Nanobody mutations at the interface with Paraglomus 9143_t:CDS:1

Target, 9143_t:CDS:1 from Paraglomus (possibly one domain of it): MPKASKNSRKQPTTHTIPKQTTKPDKKSTKEPKRPRSAFLYFCSEKREEVKKQHPSMKLGDTQRVLGEMWRNLSEAEKTPYNKLAVTDKKRYEDEKADKAKH

Starting nanobody (residues numbered sequentially along each chain): EVQLVESGGGLVEAGGSLRLSCVASGLTSRLLVMAWFRQVPGQEREFVSHIYPVVGYAYYADSVKGRFTISRDNAKNAMYLQMNELKPDDTAVYYCAALTGYPRNLESPSAYTFWGQGTQVTVSS

The predicted pose of the binder on its target:
Amino acid sequence: MPKASKNSRKQPTTHTIPKQTTKPDKKSTKEPKRPRSAFLYFCSEKREEVKKQHPSMKLGDTQRVLGEMWRNLSEAEKTPYNKLAVTDKKRYEDEKADKAKH
Amino acid sequence: EVQLVESGGGLVEAGGSLRLSCVASGLTSRLLVMAWFRQVPGQEREFVSHIYPVVGYAYYADSVKGRFTISRDNAKNAMYLQMNELKPDDTAVYYCAALTGYPRNLESPSAYTFWGQGTQVTVSS
């Protein structure tokens, strides 16, 4: 499937022209992983405990239980997971910035 | 904030059946797990069964598996225990219990915050 076309012109203004052009990010071969949500951090922490208590529970039921547990948390109880999500968003933004510098 | 009321206990001959009910009231929207325990005088409460009422997942102690069935009616905030093939060893006070918090050690009475007053089941030989 063809992708969106591209083509940018170079804008040379001097006699010494670097061969490399600055381009929109056309995707390098590896992008930083997207930030994880607070709920995903909660699930990662609690999934194994639920599985240990219920070894025969199907994965879909495990996920539904985790959803119910999350919905029952107070805002104060969600705070540790919100902090993890904020930290991971900063990791994502730093990695994007670092990749732009090479 | 959750009140639990059991009913359906009684006297039954060995091999017979009974159906227990537990109705929850109050702040029931956060109920995560409901359970049945039973107690013989002088002994600790013994786990019988639990259910996640929203999810529908049920779990049973080995001693009752295949004979007892836990179920729920979420419109009534009710949980039931159908007890078939009753034995004299099933004689006990049966308690309904509920948890709104984190599910940990669900076979232990200490996992549950709210308790009913109990209903007596007596199985004669």
């Amino acid at each position: 499937m063809p992708k969106a076309s591209k083509n940018s012109r170079k804008q040379p203004t001097t006699h010494t022209i670097p061969k490399q052009t600055t381009k929109p990010d056309k995707k390098s071969t590896k992008e930083p992983k997207r930030p994880r949500s607070a709920f995903l951090y909660f699930c990662s922490e609690k999934r194994e405990e639920v599985k240990k208590q219920h070894p025969s529970m199907k994965l879909g039921d495990t996920q539904r239980v985790l959803g119910e547990m999350w919905r029952n948390l107070s805002e104060a109880e969600k705070t540790p997971y919100n902090k993890l999500a904020v930290t991971d968003k900063k990791r994502y933004e730093d990695e994007k910035a670092d990749k732009a510098k090479h | 904030e959750v009140q639990l009321v059991e009913s359906g206990g009684g006297l039954v001959e060995a091999g017979g059946s009974l159906r227990l009910s537990c109705v929850a009231s109050g702040l029931t929207s956060r109920l995560l797990v409901m359970a049945w325990f039973r107690q013989v005088p002088g002994q600790e409460r013994e786990f019988v069964s639990h259910i996640y009422p929203v999810v529908g997942y049920a779990y049973y102690a080995d001693s009752v598996k295949g004979r007892f069935t836990i179920s729920r009616d979420n419109a009534k905030n009710a949980m039931y225990l159908q007890m078939n093939e009753l034995k004299p060893d099933d004689t006990a006070v049966y308690y309904c219990a509920a948890l709104t918090g984190y599910p940990r050690n669900l076979e232990s009475p200490s996992a549950y915050t709210f308790w009913g007053q109990g209903t007596q089941v007596t199985v004669s030989s």

All structures and binding effects described here, however plausible, were computed rather than measured.

1. L32D in CDR1 and V55F in CDR2 together gave a large predicted loss against the starting design, which remained the current lead. The nanobody's Leu32 had packed on target Glu68 and Met69, and its Val55 on target Asp61, Arg64 and Val65. The variant could not be placed reliably. Aspartate may have been repelled by the target glutamate, or phenylalanine may have been too bulky.

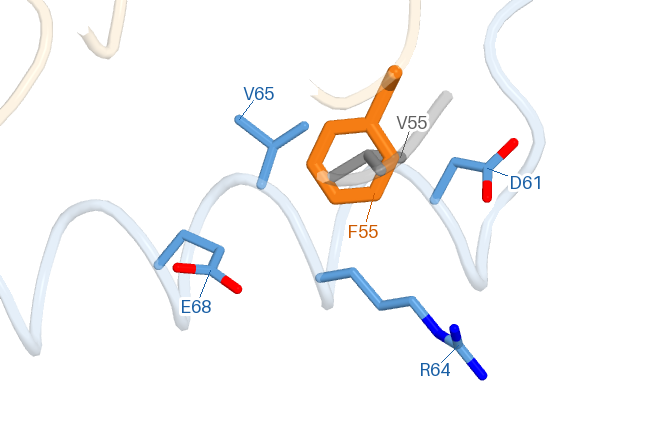
V55F is shown near target Asp61, Arg64, Val65 and Glu68, with the old side chain gray, the new one orange and target residues blue. In every panel, a dashed line is a polar contact in that particular model; only those that persist from model to model count as bonds in the text.

2. Y102L and L106F, both in CDR3, made predicted binding stronger, and this variant became the current lead. Leucine at 102 gave up tyrosine's hydrogen bond to target Glu49 and its contact with Lys46, but added packing on Val50 and Gln53 of the same helix. The nanobody's Phe106 rested on target His54, which leucine had only grazed. Better nonpolar packing at either position probably outweighed these losses and that of the contact between nanobody Pro103 and target Met69.

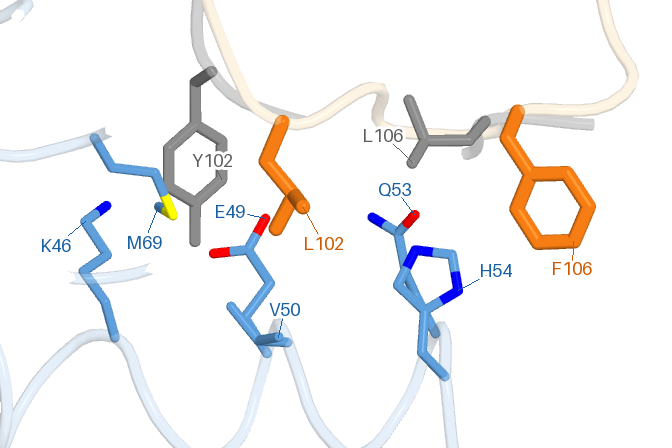
Y102L and L106F are shown with target Lys46, Glu49, Val50, Gln53, His54 and Met69.

3. L102F and R104L, both in CDR3, left predicted binding about the same, so the current lead was kept. Phenylalanine covered the same target residues as leucine (Glu49, Val50, Gln53 and Met69) and also reached His54. The nanobody's Leu104 made a backbone hydrogen bond to target Gln53, where arginine had made little contact. The added contacts brought no evident net benefit.

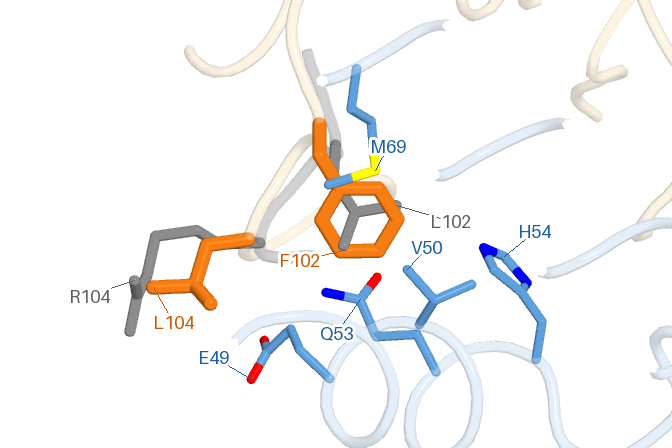
L102F and R104L are shown with target Glu49, Val50, Gln53, His54 and Met69.

4. G101K and L102F in CDR3 were computed to be favorable, and the variant became the current lead. The nanobody's Gly101 had made no lasting contact, whereas lysine formed a salt bridge with target Glu77. Phe102 kept leucine's packing partners, and nanobody Phe106 gained a backbone hydrogen bond to target Gln53. The new charge pair was the likeliest cause, since L102F had brought no net gain in variant 3, although neither mutation was tested alone.

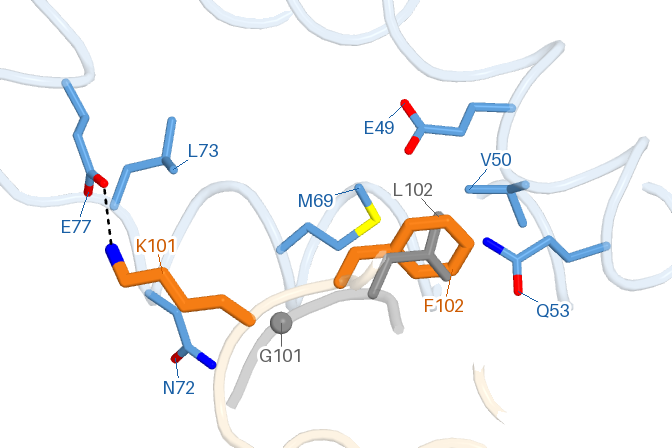
L102F and G101K are shown with target Glu49, Val50, Gln53, Met69 and Glu77.

5. With Y57S in CDR2 and R104L in CDR3, predicted binding was much weaker than for the current lead. The nanobody's Tyr57 had packed on target loop residues His54 and Met57; serine offered only a hydrogen bond to His54. Nanobody His50 also bonded to that histidine, while Tyr52 ceased to. In CDR3, positions 102 to 104 lost their contacts with target Gln53. Loosening two neighboring parts of the interface at once may have explained the size of the drop.

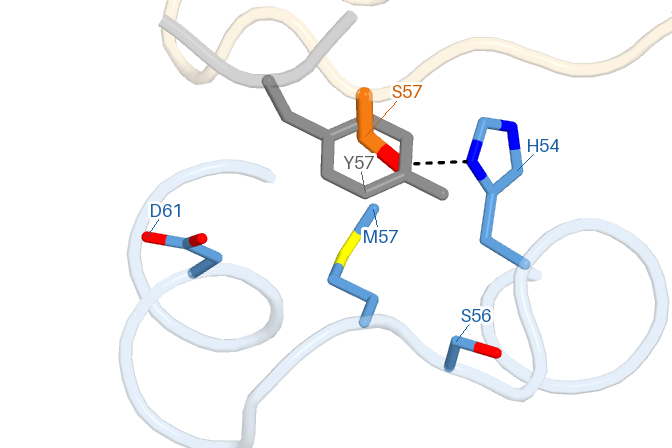
Y57S is shown with target His54, Ser56, Met57 and Asp61.

6. L31I in CDR1 and Y57S in CDR2 produced a predicted loss. Neither side chain at 31 held a steady contact. The nanobody's Ser57 touched and hydrogen-bonded to target His54 but did not reach Met57, and His50 again replaced Tyr52 as a hydrogen-bond partner. Nanobody Phe102 also slipped off target Val50 and Gln53, a loss that new packing by CDR2 on target Val65 and Met69 apparently did not offset.

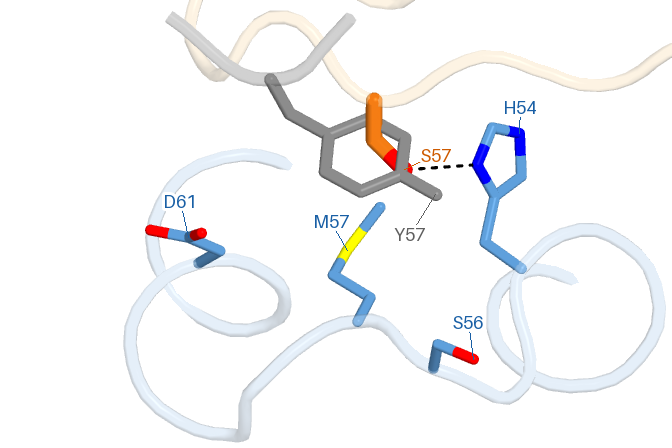
Y57S is shown beside target His54, Ser56, Met57 and Asp61.

7. P103S and R104L in CDR3 brought no clear predicted change, and the current lead stayed. Serine lost proline's backbone hydrogen bond to target Gln53, while leucine kept arginine's and added packing there. Elsewhere, nanobody Phe106 lost its bond to Gln53, and Leu32 and Val55 each lost a packing partner. Because the original bonds at 103 and 104 involved backbone, those side chains may have been relatively free to vary.

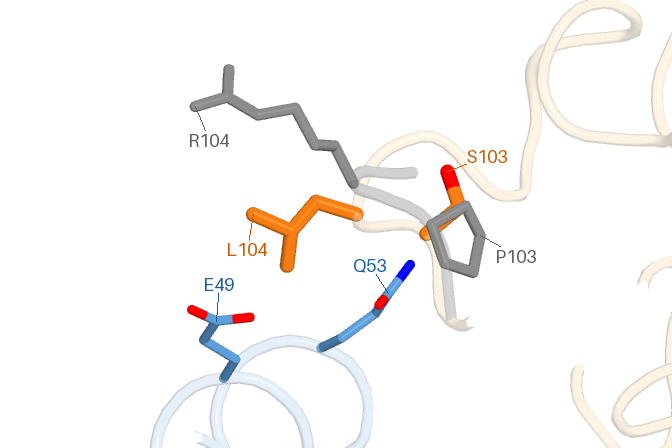
R104L and P103S are shown with target Glu49 and Gln53.

8. Y57S in CDR2 with P103S in CDR3 was computed to be roughly neutral and was not carried forward. The nanobody's Ser57 again traded packing for a hydrogen bond to target His54. Ser103 kept the backbone bond to target Gln53, and nanobody Tyr52 switched its hydrogen bond to that glutamine, although Arg104 and Phe106 lost theirs. Tyr57 was therefore not indispensable, and the contacts did not clearly explain why this pairing fared better than variants 5 and 6.

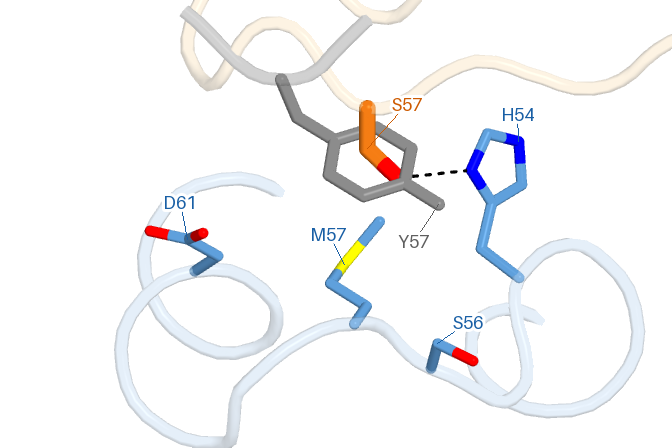
Y57S is shown near target His54, Ser56, Met57 and Asp61.

9. V33L in CDR1 and E107P in CDR3 weakened predicted binding. Neither position had a lasting target contact before or after, yet nanobody Pro103, Arg104 and Phe106 all lost their backbone hydrogen bonds to target Gln53. The effect was presumably indirect: proline restricts the backbone and could have reshaped CDR3, or the larger leucine could have nudged the loop.

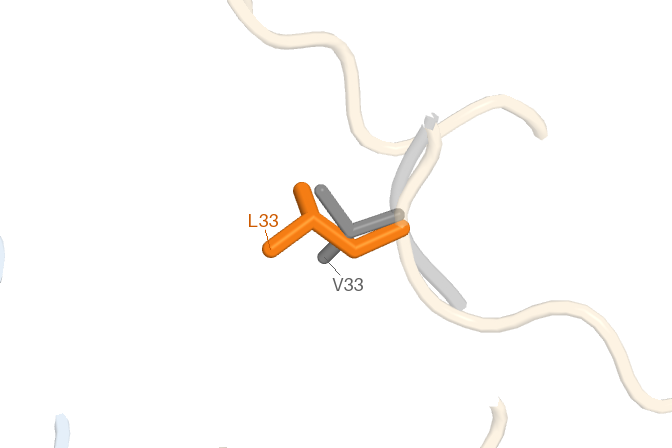
V33L is shown, with no target residue close enough to be drawn.

10. A large predicted loss followed L32Y in CDR1 and R104K in CDR3. Tyrosine still packed on target Glu68 and Met69, and lysine kept the backbone bond to target Gln53. The only contact lost was the backbone hydrogen bond between nanobody Arg30 and target Asn72. The aromatic ring may have displaced CDR1, but the contacts explained little of so large a drop.

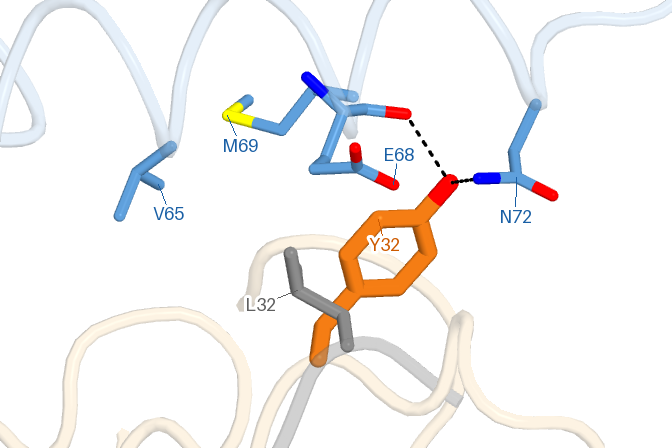
L32Y is shown with target Val65, Glu68, Met69 and Asn72.

11. L32I in CDR1 and F102W in CDR3 were computed to be strongly unfavorable. Isoleucine kept target Met69 but shifted from Glu68 to Asn72. Tryptophan retained phenylalanine's partners and added target Val65, while nanobody Phe106 lost its backbone bond to Gln53. Both mutated residues met target Met69, so a branch nearer the backbone or a larger ring could have spoiled a close fit there.

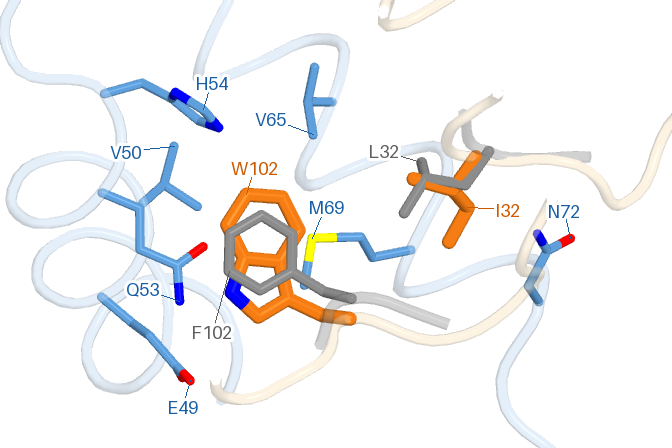
F102W and L32I are shown with target Glu49, Val50, Gln53, Val65, Met69 and Asn72.

12. Y52S in CDR2 and F102M in CDR3 made predicted binding far weaker, and no dependable complex emerged. The nanobody's Tyr52 had hydrogen-bonded to target His54 and packed on it and Val65, a span that serine was probably too short to cover. Methionine kept position 102 nonpolar but replaced a rigid ring with a flexible chain, which may also have contributed.

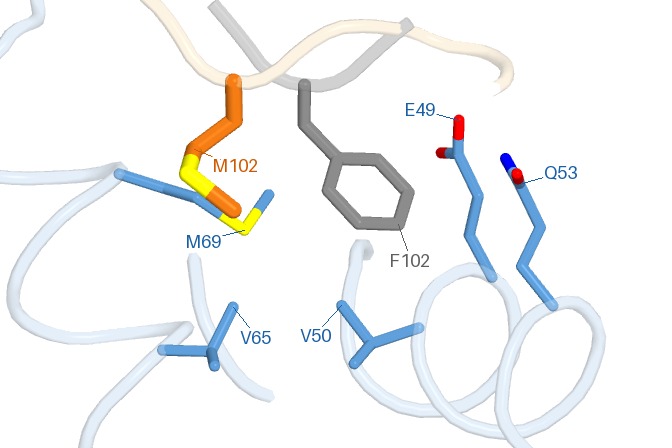
F102M, with the variant laid onto the earlier design's pose, is shown near target Glu49, Val50, Gln53, Val65 and Met69.

13. R30N in CDR1 and Y57L in CDR2 led to a predicted loss. Asparagine preserved arginine's packing and backbone bond at target Asn72. Leucine kept target Met57 but moved from His54 to Asp61, while nanobody Val55 lost Asp61 and Tyr59 settled against target His54 and Met57. This rearrangement of CDR2, which put a nonpolar side chain against a carboxylate, was a plausible cost.

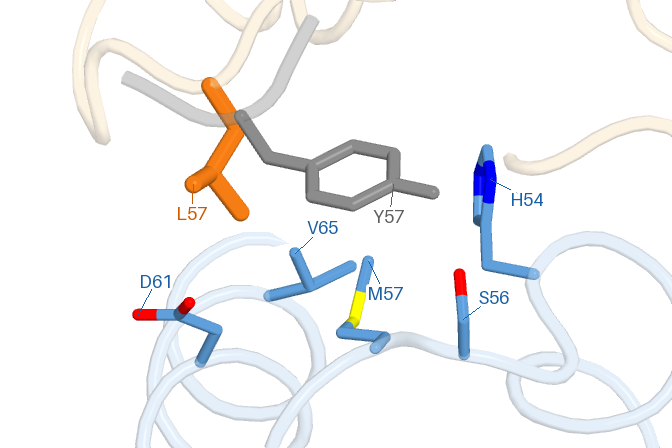
Y57L is shown with target His54, Met57, Asp61 and Val65.

14. For R30Y in CDR1 with V55H in CDR2, predicted binding was much weaker, and the binding position became uncertain. The nanobody's Arg30 had lain against target Asn72, and its Val55 had sat on the helix with a backbone bond to target Arg64. As in variant 1, a ring replaced that valine, suggesting limited room, although the tyrosine could also have been responsible.

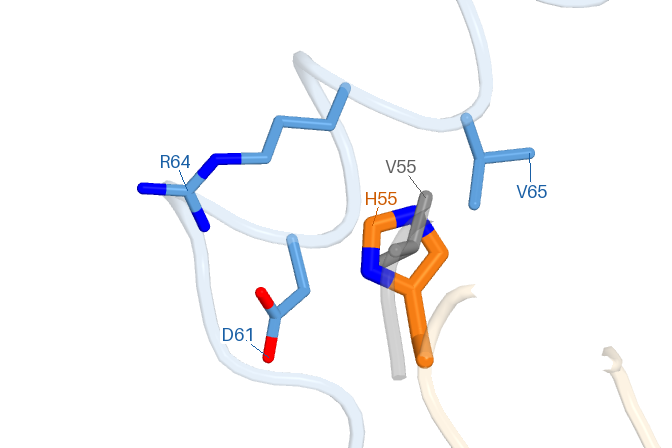
V55H is shown with target Asp61, Arg64 and Val65.

15. Y52T in CDR2 and F102Y in CDR3 gave a large predicted loss, with no trustworthy placement on the target. Threonine, like serine, probably could not reach both target His54 and Val65. Tyrosine added a hydroxyl near the nonpolar target residues Val50 and Met69, but the starting design had formed a modelled complex with Tyr102, so suspicion fell more on position 52.

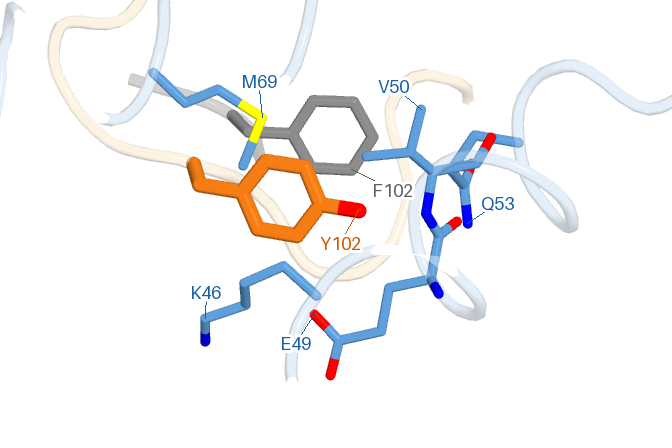
F102Y is shown with target Lys46, Glu49, Val50, Gln53 and Met69.

16. Y52H and Y57I, both in CDR2, were computed to be highly unfavorable, again without a convincing complex. The pair removed both nanobody tyrosines that had packed on target His54. Histidine is aromatic and can hydrogen-bond, but it is shorter and more polar than tyrosine. Every replacement of Tyr52 had now gone this way, which pointed to its importance, though each came with a second mutation.

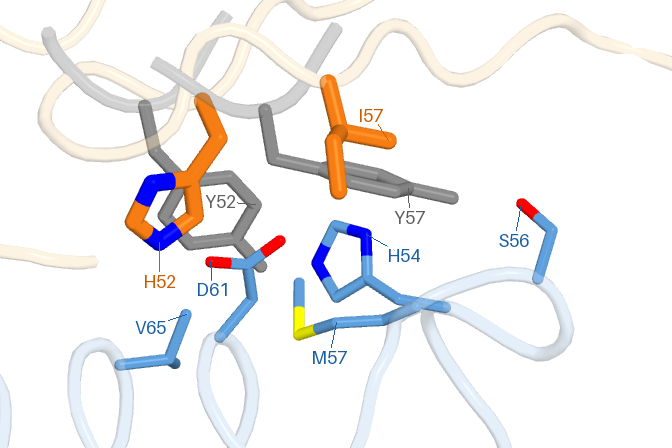
Y52H and Y57I are shown with target His54, Met57, Asp61 and Val65.

17. Predicted binding was weaker with R30L in CDR1 and F106H in CDR3. Leucine left target Asn72, losing the backbone bond, and packed on Glu68 instead. Histidine stayed on target His54 and exchanged packing on Gln53 for an extra hydrogen bond. Nanobody Val55 also lost target Val65. The added polar contact apparently did not repay what was given up.

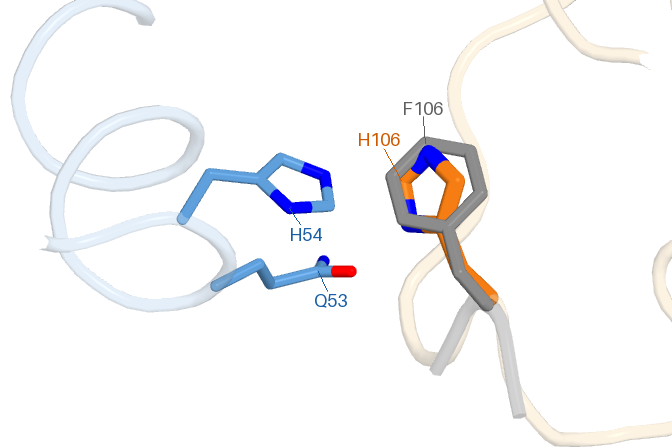
F106H is shown with target Gln53 and His54.

18. L32W in CDR1 and T100A in CDR3 resulted in a large predicted loss. Tryptophan made no stable contact where leucine had packed on target Glu68 and Met69. The backbone bonds from nanobody positions 30 and 100 to target Asn72 both disappeared, as did that from Phe106 to Gln53. The bulky ring may have failed to fit, or threonine may have been needed to hold the loop in place.

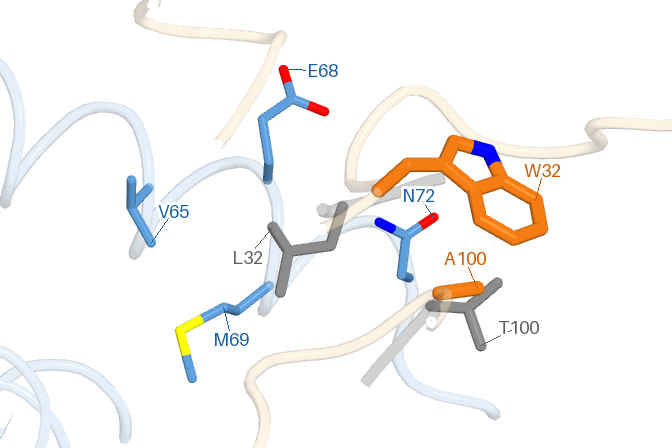
L32W and T100A are shown with target Val65, Glu68, Met69 and Asn72.

19. V55M and Y57F, both in CDR2, made predicted binding far weaker, leaving the current lead in place. Methionine shifted from target Asp61 toward Glu68 and lost valine's backbone bond to Arg64. Phenylalanine kept target Met57 but left His54 for Asp61 and Val65. Nanobody Leu32 also lost target Met69, and Phe106 its bond to Gln53. The longer side chain at 55 or the missing hydroxyl at 57 may have shifted the loop along the helix.

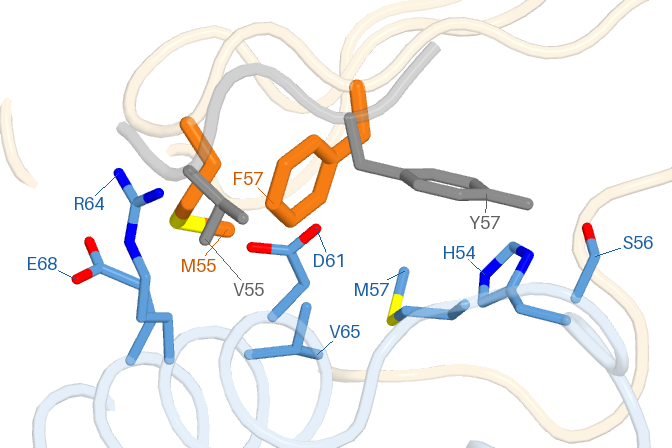
V55M and Y57F are shown with target His54, Met57, Asp61, Arg64, Val65 and Glu68.

The best design overall was variant 4, which differed from the start by G101K, Y102F and L106F. It showed a large predicted gain over the starting nanobody, and its interface was modelled with moderate confidence.

Final sequence: EVQLVESGGGLVEAGGSLRLSCVASGLTSRLLVMAWFRQVPGQEREFVSHIYPVVGYAYYADSVKGRFTISRDNAKNAMYLQMNELKPDDTAVYYCAALTKFPRNFESPSAYTFWGQGTQVTVSS

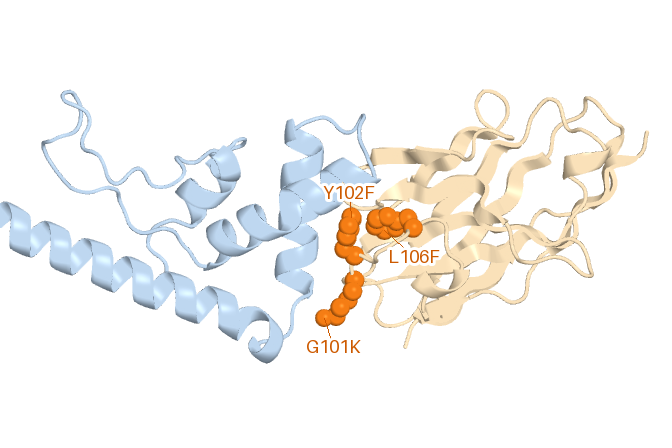
The whole final complex is shown with the target pale blue, the nanobody pale orange and the side chains that differ from the start as orange spheres.

For this target, the predictions favor a CDR3 that combines nonpolar packing with one charge pair: phenylalanine or leucine at nanobody position 102 against target Val50 and Met69, phenylalanine at 106 on target His54, and lysine at 101 reaching target Glu77. Backbone hydrogen bonds to target Gln53 and Asn72 supported this arrangement, and positions 103 and 104 tolerated some change.

In the other loops, the predictions favor keeping Tyr52 across target His54 and Val65, a compact valine at 55 against target Arg64 and Val65, and leucine at 32 on target Glu68 and Met69. Arg30 and Tyr57 were the safer choices at their positions, although serine at 57 was tolerated in one pairing. They disfavor shorter side chains at 52, larger ones at 55, and acidic, aromatic or beta-branched ones at 32, and they suggest caution with tryptophan at 102 and proline at 107. Since mutations always came in pairs, each preference remains an inference, best supported at 32, 52 and 55, where every replacement accompanied a large predicted loss.